# Nanobody mutations against Streptococcus dihydroneopterin aldolase

The target, dihydroneopterin aldolase from Streptococcus: MDKIVLEGCRFYGYHGAFKEEQTLGQIFLVDLELSVDLQAASLSDQLTDTVHYGMVFDSVRQLVEGEKFILIERLAGAICEQLFNEFPPIEAIKVAIKKENPPIAGHYKAVGIELERQR

The starting nanobody, numbered sequentially rather than by an antibody scheme: QLQLVESGGGLVQAGGSMRLSCAASGSIDGRLSGWHRQAPGKQRELVAAIHGDRTGYDDSVKGRFTISRDNTKNTVYLQMNSLKVEDTAVYYCARLVISGYEPKEYWGQGTQVTVSS

The two are predicted to dock like this:
């Protein structure tokens, strides 16, 4: 299945289990792979034959920056729900969400989850 | 078991300054910490939070209060300037961690701050 890829999207969000997390906020890293048949667009050179990844980016930004979820799994689920609703040609979504500053002792670049959803 | 002890509270005139300290029995190593307060008849509310070098504040105290830490002393501070009568409350420090399958909150016993007009 052909894919549209958004890699390394960075948003400042306020998701987390603690009020302190929800007040401080942090960078959330979002990666997306959208399964979309791209054959028509690859032949036609028409924007109407594909999914506009700029619109996908803006849709994800609204959720990550505008909502406060306790779990990043819930945020990932909400992203999938919203993208399926807004972009009918999307058949499947793989989403990864990572926190740069979770309340976990230790040294790491980021901690997060990856989930997949089918339409 | 992590223990937190607040100190530095007391009586101060409006417009004055005061610094609260929260000493921890174990490392605070840039971890998520906060100061909360509870005024008489009100629910406890977050005042300030710190995680690493990032800080955040409730709107009612922005520009007047500063949270900071000293990892060598395992201590988190709240510097309170331009104090108002409405800042009167018991102030509690908290340290917050995800441990095992659930978030955990560690709280101090509280220190009274009274601001007189």
């Amino acid at each position: 299945m052909d894919k549209i890829v958004l890699e390394g999207c960075r948003f400042y969000g306020y998701h987390g289990a603690f009020k302190e997390e929800q007040t401080l906020g942090q960078i959330f890293l979002v990666d997306l792979e959208l399964s979309v048949d791209l054959q028509a667009a690859s032949l036609s050179d028409q924007l109407t034959d594909t999914v506009h990844y700029g619109m996908v980016f803006d849709s994800v930004r609204q959720l990550v920056e505008g909502e406060k979820f306790i779990l990043i799994e819930r945020l990932a689920g909400a992203i999938c729900e919203q993208l399926f609703n807004e972009f009918p040609p999307i058949e499947a979504i793989k989403v990864a969400i990572k926190k740069e500053n979770p309340p976990i002792a230790g040294h790491y670049k980021a901690v997060g989850i990856e989930l997949e959803r089918q339409r | 078991q992590l223990q937190l002890v607040e100190s530095g509270g007391g009586l101060v005139q409006a417009g004055g300054s005061m610094r609260l300290s929260c000493a921890a029995s174990g490392s605070i190593d840039g971890r998520l910490s906060g100061w909360h307060r509870q005024a008489p008849g009100k629910q406890r509310e977050l005042v300030a939070a710190i995680h690493g070098d990032r800080t955040g504040y409730d709107d009612s105290v922005k520009g007047r209060f500063t949270i900071s830490r000293d990892n060598t002393k395992n201590t988190v501070y709240l510097q309170m300037n331009s104090l108002k009568v409405e800042d009167t409350a018991v102030y509690y420090c908290a340290r917050l961690v995800i441990s095992g399958y659930e978030p955990k909150e560690y709280w101090g016993q509280g220190t009274q701050v009274t601001v007189s007009s």

All structures and binding effects here came from computation, not measurement.

## G56K

The predicted grip of the G56K variant on the target loosened sharply. G56, in the binder's CDR2, had only grazed target T23 and L24, and with lysine there the complex could not be modelled reliably. A long side chain may not have fitted so close to the target helix. The starting sequence remained the working design.

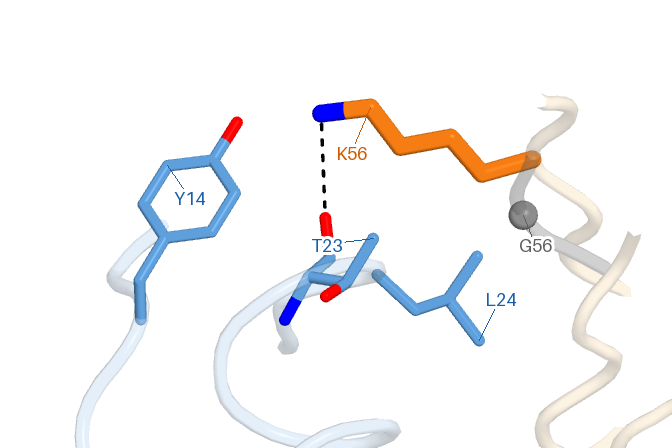
G56K beside target Y14, T23 and L24, with the old side chain in gray, the new one in orange and target residues in blue. The close-ups each come from a single predicted structure, whose polar contacts are dashed; the description keeps to bonds found in a majority of the models.

## R54S/L96Q/E105I

When R54S/L96Q/E105I was introduced, the modelled complex was weaker. Binder R54 had hydrogen-bonded to the backbone of target G25, while L96 and E105 in CDR3 had rested against target F18. No dependable structure emerged, so losing the bond or making the F18 contact more polar at position 96 were only possible causes. The mutations were dropped.

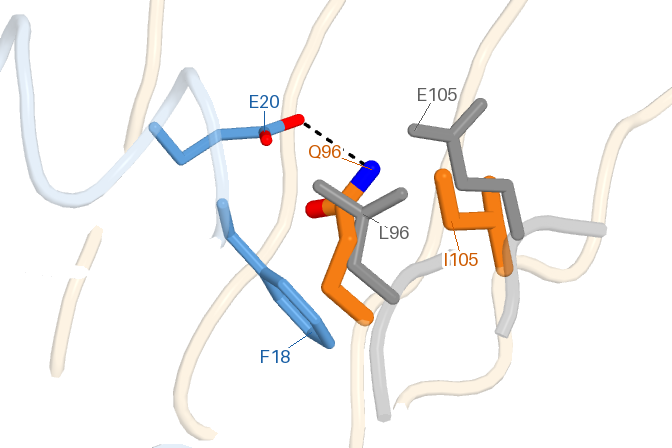
L96Q and E105I with target F18 and E20.

## L96A

Next came L96A, which left predicted binding about the same. Leucine had touched target F18 and E20, whereas alanine kept only F18, and several neighboring contacts shifted. The full bulk of leucine therefore seemed dispensable, though the working design retained it.

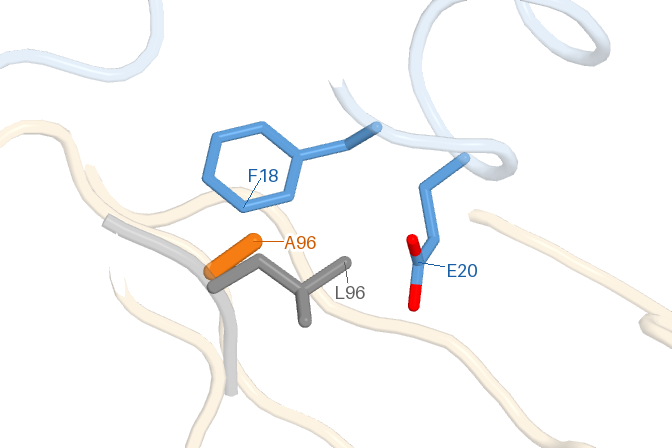
L96A with target F18 and E20.

## H51F

The computed grip of the H51F variant neither tightened nor loosened appreciably. In CDR2, histidine had lain against target N101, and phenylalanine reached target P102 as well. Binder R54 lost its own contact with N101, which may have offset the gain. The mutation was not kept.

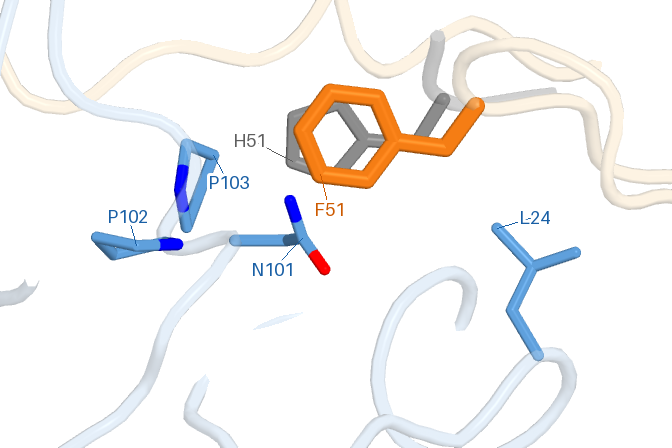
H51F with target L24, N101, P102 and P103.

## S33H/I50P/R54L/T55I

With S33H/I50P/R54L/T55I, the predicted complex was much weaker. Binder S33 had only brushed target E20, as I50 and T55 had target L24, and the variant could not be placed with confidence. Leucine could not supply the side-chain hydrogen bond from R54 to target G25, and proline may have distorted CDR2, but neither effect was isolated. The set was discarded.

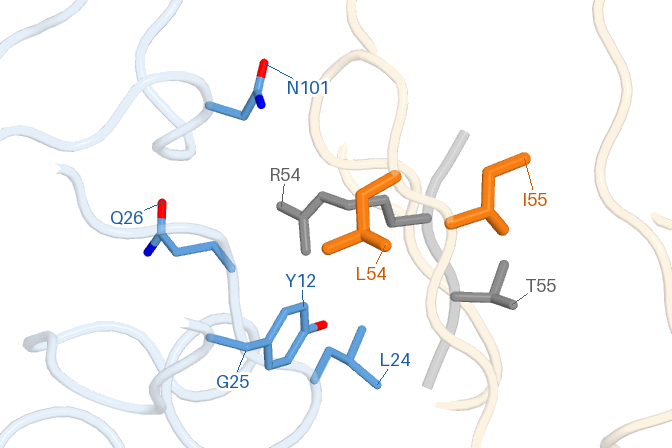
R54L and T55I with target Y12, L24, G25, Q26 and N101.

## I98Y

The next design carried I98Y, which improved predicted binding. In CDR3, isoleucine had touched target P103 and shared a backbone-to-backbone hydrogen bond with it. Tyrosine preserved both and extended to target A17, F18, E21 and I104, hydrogen-bonding to E21 and the backbone of A17.

This site mixed nonpolar side chains with polar groups, which probably suited an aromatic ring tipped with a hydroxyl. Elsewhere, binder L46 gained contact with target K19, and binder R54 lost contact with target N101. The I98Y variant became the working design.

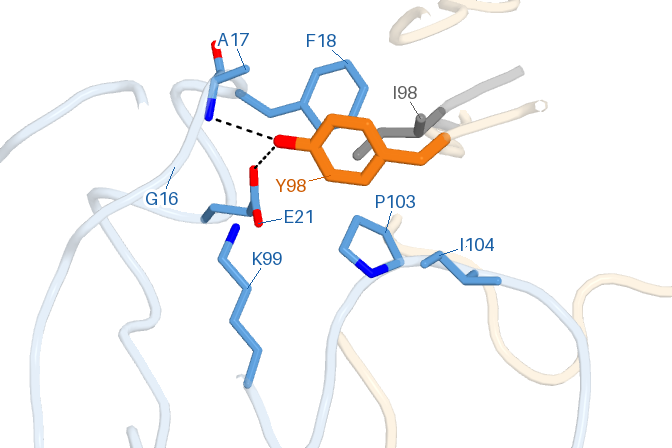
I98Y with target G16, A17, F18, E21, K99, P103 and I104.

## R31L/L32V/L96P

The modelled grip of the R31L/L32V/L96P variant tightened. In CDR1, R31 had made no lasting contact, whereas leucine met target A105. The smaller V32 kept target E20 and P103 but gave up F18 and E21. In CDR3, P96 sat against target F18 and E20 as leucine had.

The new nonpolar contact or a stiffer CDR3 may have helped, but no single mutation could be credited. The gain came although binder H51 lost a hydrogen bond to the target N101 backbone and binder E105 lay close to the similarly charged target E20. All three mutations entered the working design.

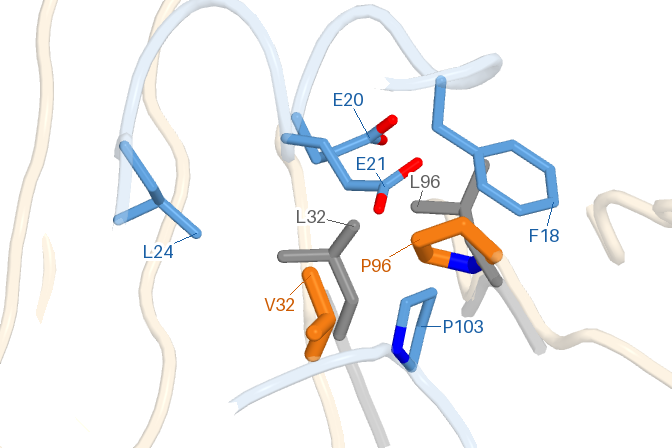
L32V and L96P with target F18, E20, E21, L24 and P103.

## G34A/R54Y/G56A

When G34A/R54Y/G56A was introduced, the computed complex was weaker. Both alanines made fuller contact than the glycines had, A34 with target E20 and A56 with target T23 and L24. Y54 leaned on target Y12 and lacked arginine's bond to the target G25 backbone. That loss, or crowding by the new methyl groups, may have outweighed the added contact. The working design stayed as it was.

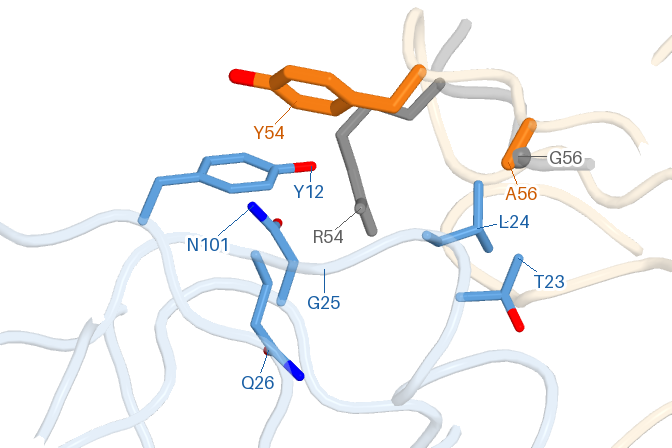
R54Y and G56A with target Y12, T23, L24, G25, Q26 and N101.

## V32Y/G34A/R54Y/Y98D

Then came V32Y/G34A/R54Y/Y98D, which worsened predicted binding. Y32 added contact with target L24 and a hydrogen bond to the target N101 backbone, and A34 met target E20. However, Y54 again lacked the bond to target G25. D98 held on to target P103 but lost F18, E21 and I104. A short, acidic side chain was plausibly a poor match for nonpolar surface beside a glutamate. None of these mutations was kept.

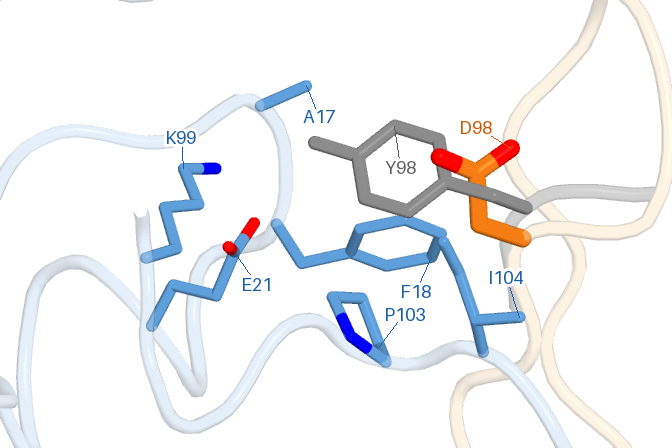
Y98D with target A17, F18, E21, K99, P103 and I104.

## A49F

The predicted grip of the A49F variant loosened greatly. In CDR2, A49 had nestled against target E20 and L24. The variant gave no trustworthy bound structure, suggesting that a space suited to a methyl group could not take a phenyl ring. Alanine stayed.

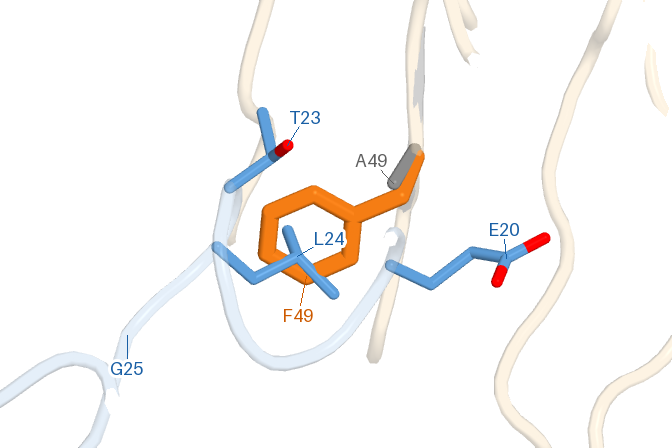
A49F laid onto the earlier design's pose, with target E20, T23, L24 and G25.

## R54N/P96G/Y98I

With R54N/P96G/Y98I, the modelled complex was weaker. N54 hydrogen-bonded to target Y12 and the backbones of L24 and G25, so the likelier trouble lay in CDR3. There, G96 only skimmed target F18 and P103, and I98 kept its hold on target P103 without tyrosine's reach to F18, E21 and I104. The set was not adopted.

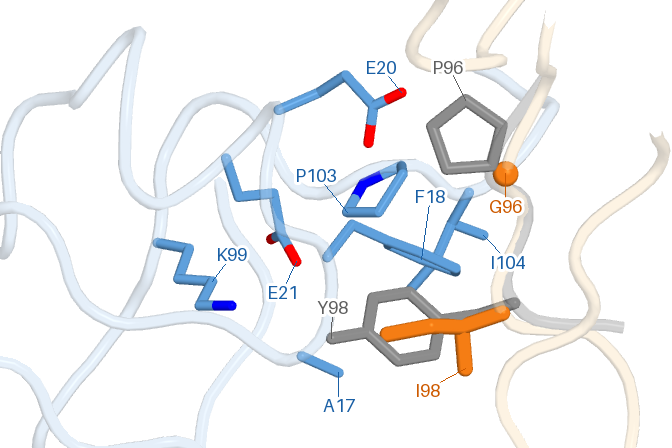
Y98I and P96G with target A17, F18, E20, E21, K99, P103 and I104.

## L31Q/R54H/P96R/E105K

Another design carried L31Q/R54H/P96R/E105K, which worsened computed binding. R96 formed a salt bridge with target E20, and K105 removed a negative charge near it while still touching target F18. Meanwhile, Q31 lost target A105, and H54 exchanged the bond to target G25 for one to target Y12. Better charge pairing apparently did not make up for these changes or the loss of proline, and the mutations were dropped.

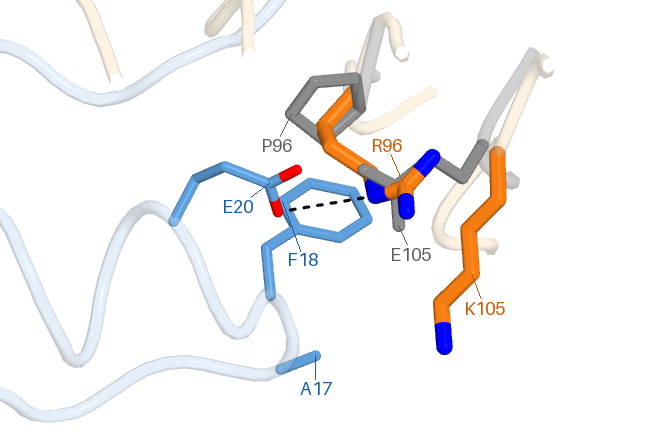
P96R and E105K with target A17, F18 and E20.

## V32Y/I50W/Y57R

The expected grip of the V32Y/I50W/Y57R variant loosened. In CDR2, W50 and R57 stayed at the margins of target L24 and T23, respectively. Y32 gained target E21, L24 and a bond to the N101 backbone, but binder Y98 lost its contact and hydrogen bond with E21. The two tyrosines may have competed for space. The working design was unchanged.

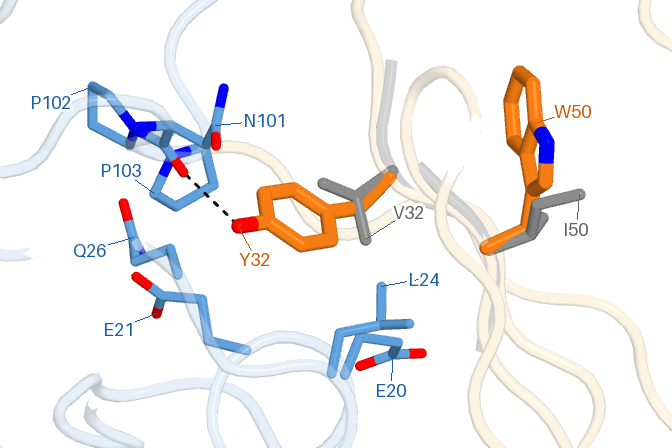
V32Y and I50W with target E20, E21, L24, Q26, N101, P102 and P103.

## A49D/T55S/Y98I

When A49D/T55S/Y98I was introduced, the predicted complex was far weaker, and no reliable arrangement of the chains was found. A49D put an acid where alanine had touched target E20 and L24, plausibly causing repulsion. Y98I removed the tyrosine that had helped earlier, while T55S altered a residue only glancing against target L24. The set was discarded.

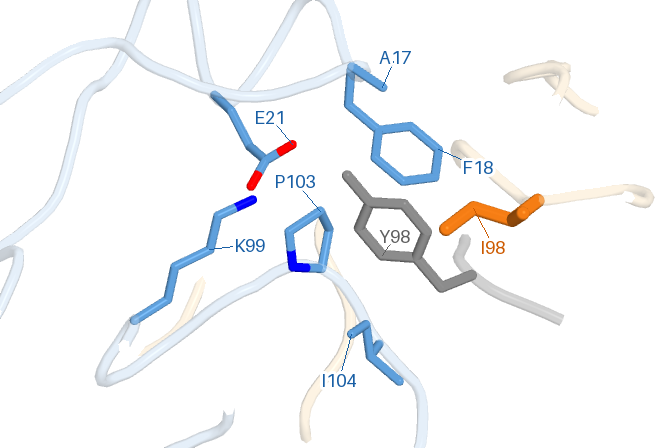
Y98I with target A17, F18, E21, K99, P103 and I104.

## G56I/P96W/E105V

Next was G56I/P96W/E105V, which greatly worsened predicted binding. It added bulk where G56 had skirted target T23 and L24 and where P96 had met target F18 and E20, and it removed the E105 charge near E20. Crowding seemed a likely cause, although there was no dependable model to show it. These mutations were also dropped.

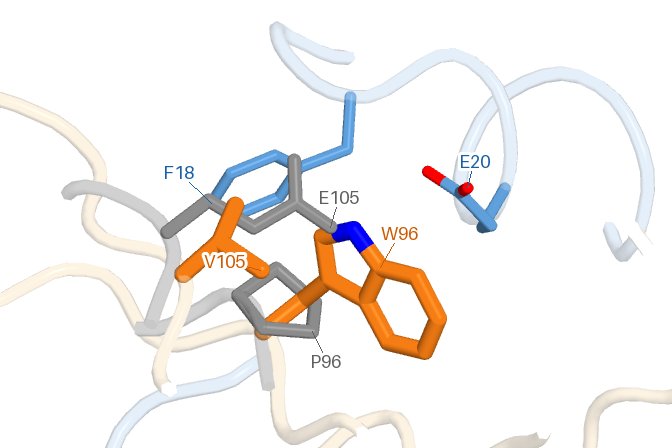
P96W and E105V with target F18 and E20.

## S33M/H51Q/D53G/S99E

The computed grip of the S33M/H51Q/D53G/S99E variant tightened. Where H51 had simply touched target N101, the glutamine hydrogen-bonded to its backbone. M33, like serine, hardly reached target E20, and binder positions 53 and 99 had no persistent contact before or after.

The new bond may have helped, but binder L31 lost target A105 and binder E105 lost target F18, so the contacts did not fully explain the gain. All four mutations were kept.

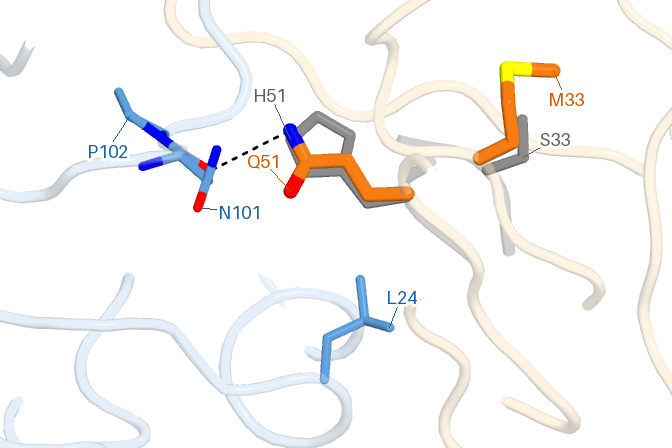
H51Q and S33M with target L24, N101 and P102.

## The resulting design

The best design carried R31L/L32V/S33M/H51Q/D53G/L96P/I98Y/S99E. It was predicted to bind far better than the start, with moderate confidence in the modelled interface.

Its sequence: QLQLVESGGGLVQAGGSMRLSCAASGSIDGLVMGWHRQAPGKQRELVAAIQGGRTGYDDSVKGRFTISRDNTKNTVYLQMNSLKVEDTAVYYCARPVYEGYEPKEYWGQGTQVTVSS

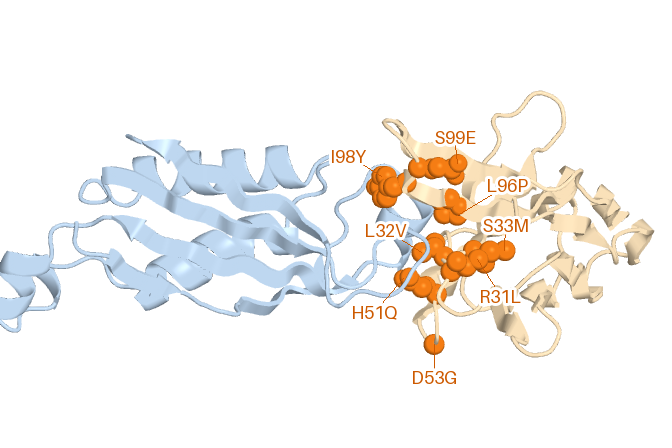
The whole final complex, with the target in pale blue, the binder in pale orange and side chains that differ from the start as orange spheres.

## What this target wanted from a binder

The predictions favored a binder covering the target's A17 to G25 stretch and N101 to I104 loop. The clearest preference was tyrosine at binder position 98, which bridged both with ring contacts and hydrogen bonds and was the only mutation to help on its own. Compact nonpolar residues at 32 and 96 and glutamine at 51 were also favored, though only within combinations.

The binder's framework contributed throughout, with H36 hydrogen-bonding to target E20 and L46 lying along the same helix in both the starting and final models. Binder R54 bonded to the target G25 backbone, and every design replacing it fared worse, always alongside other mutations.

The predictions favored keeping binder A49 and G56 small, since a large substitution at either was enough for a severe loss. On weaker evidence, they argued against acids at 49 or 98, tyrosine at 32 and tryptophan at 96. Added contacts, even a salt bridge, did not by themselves signal better predicted binding.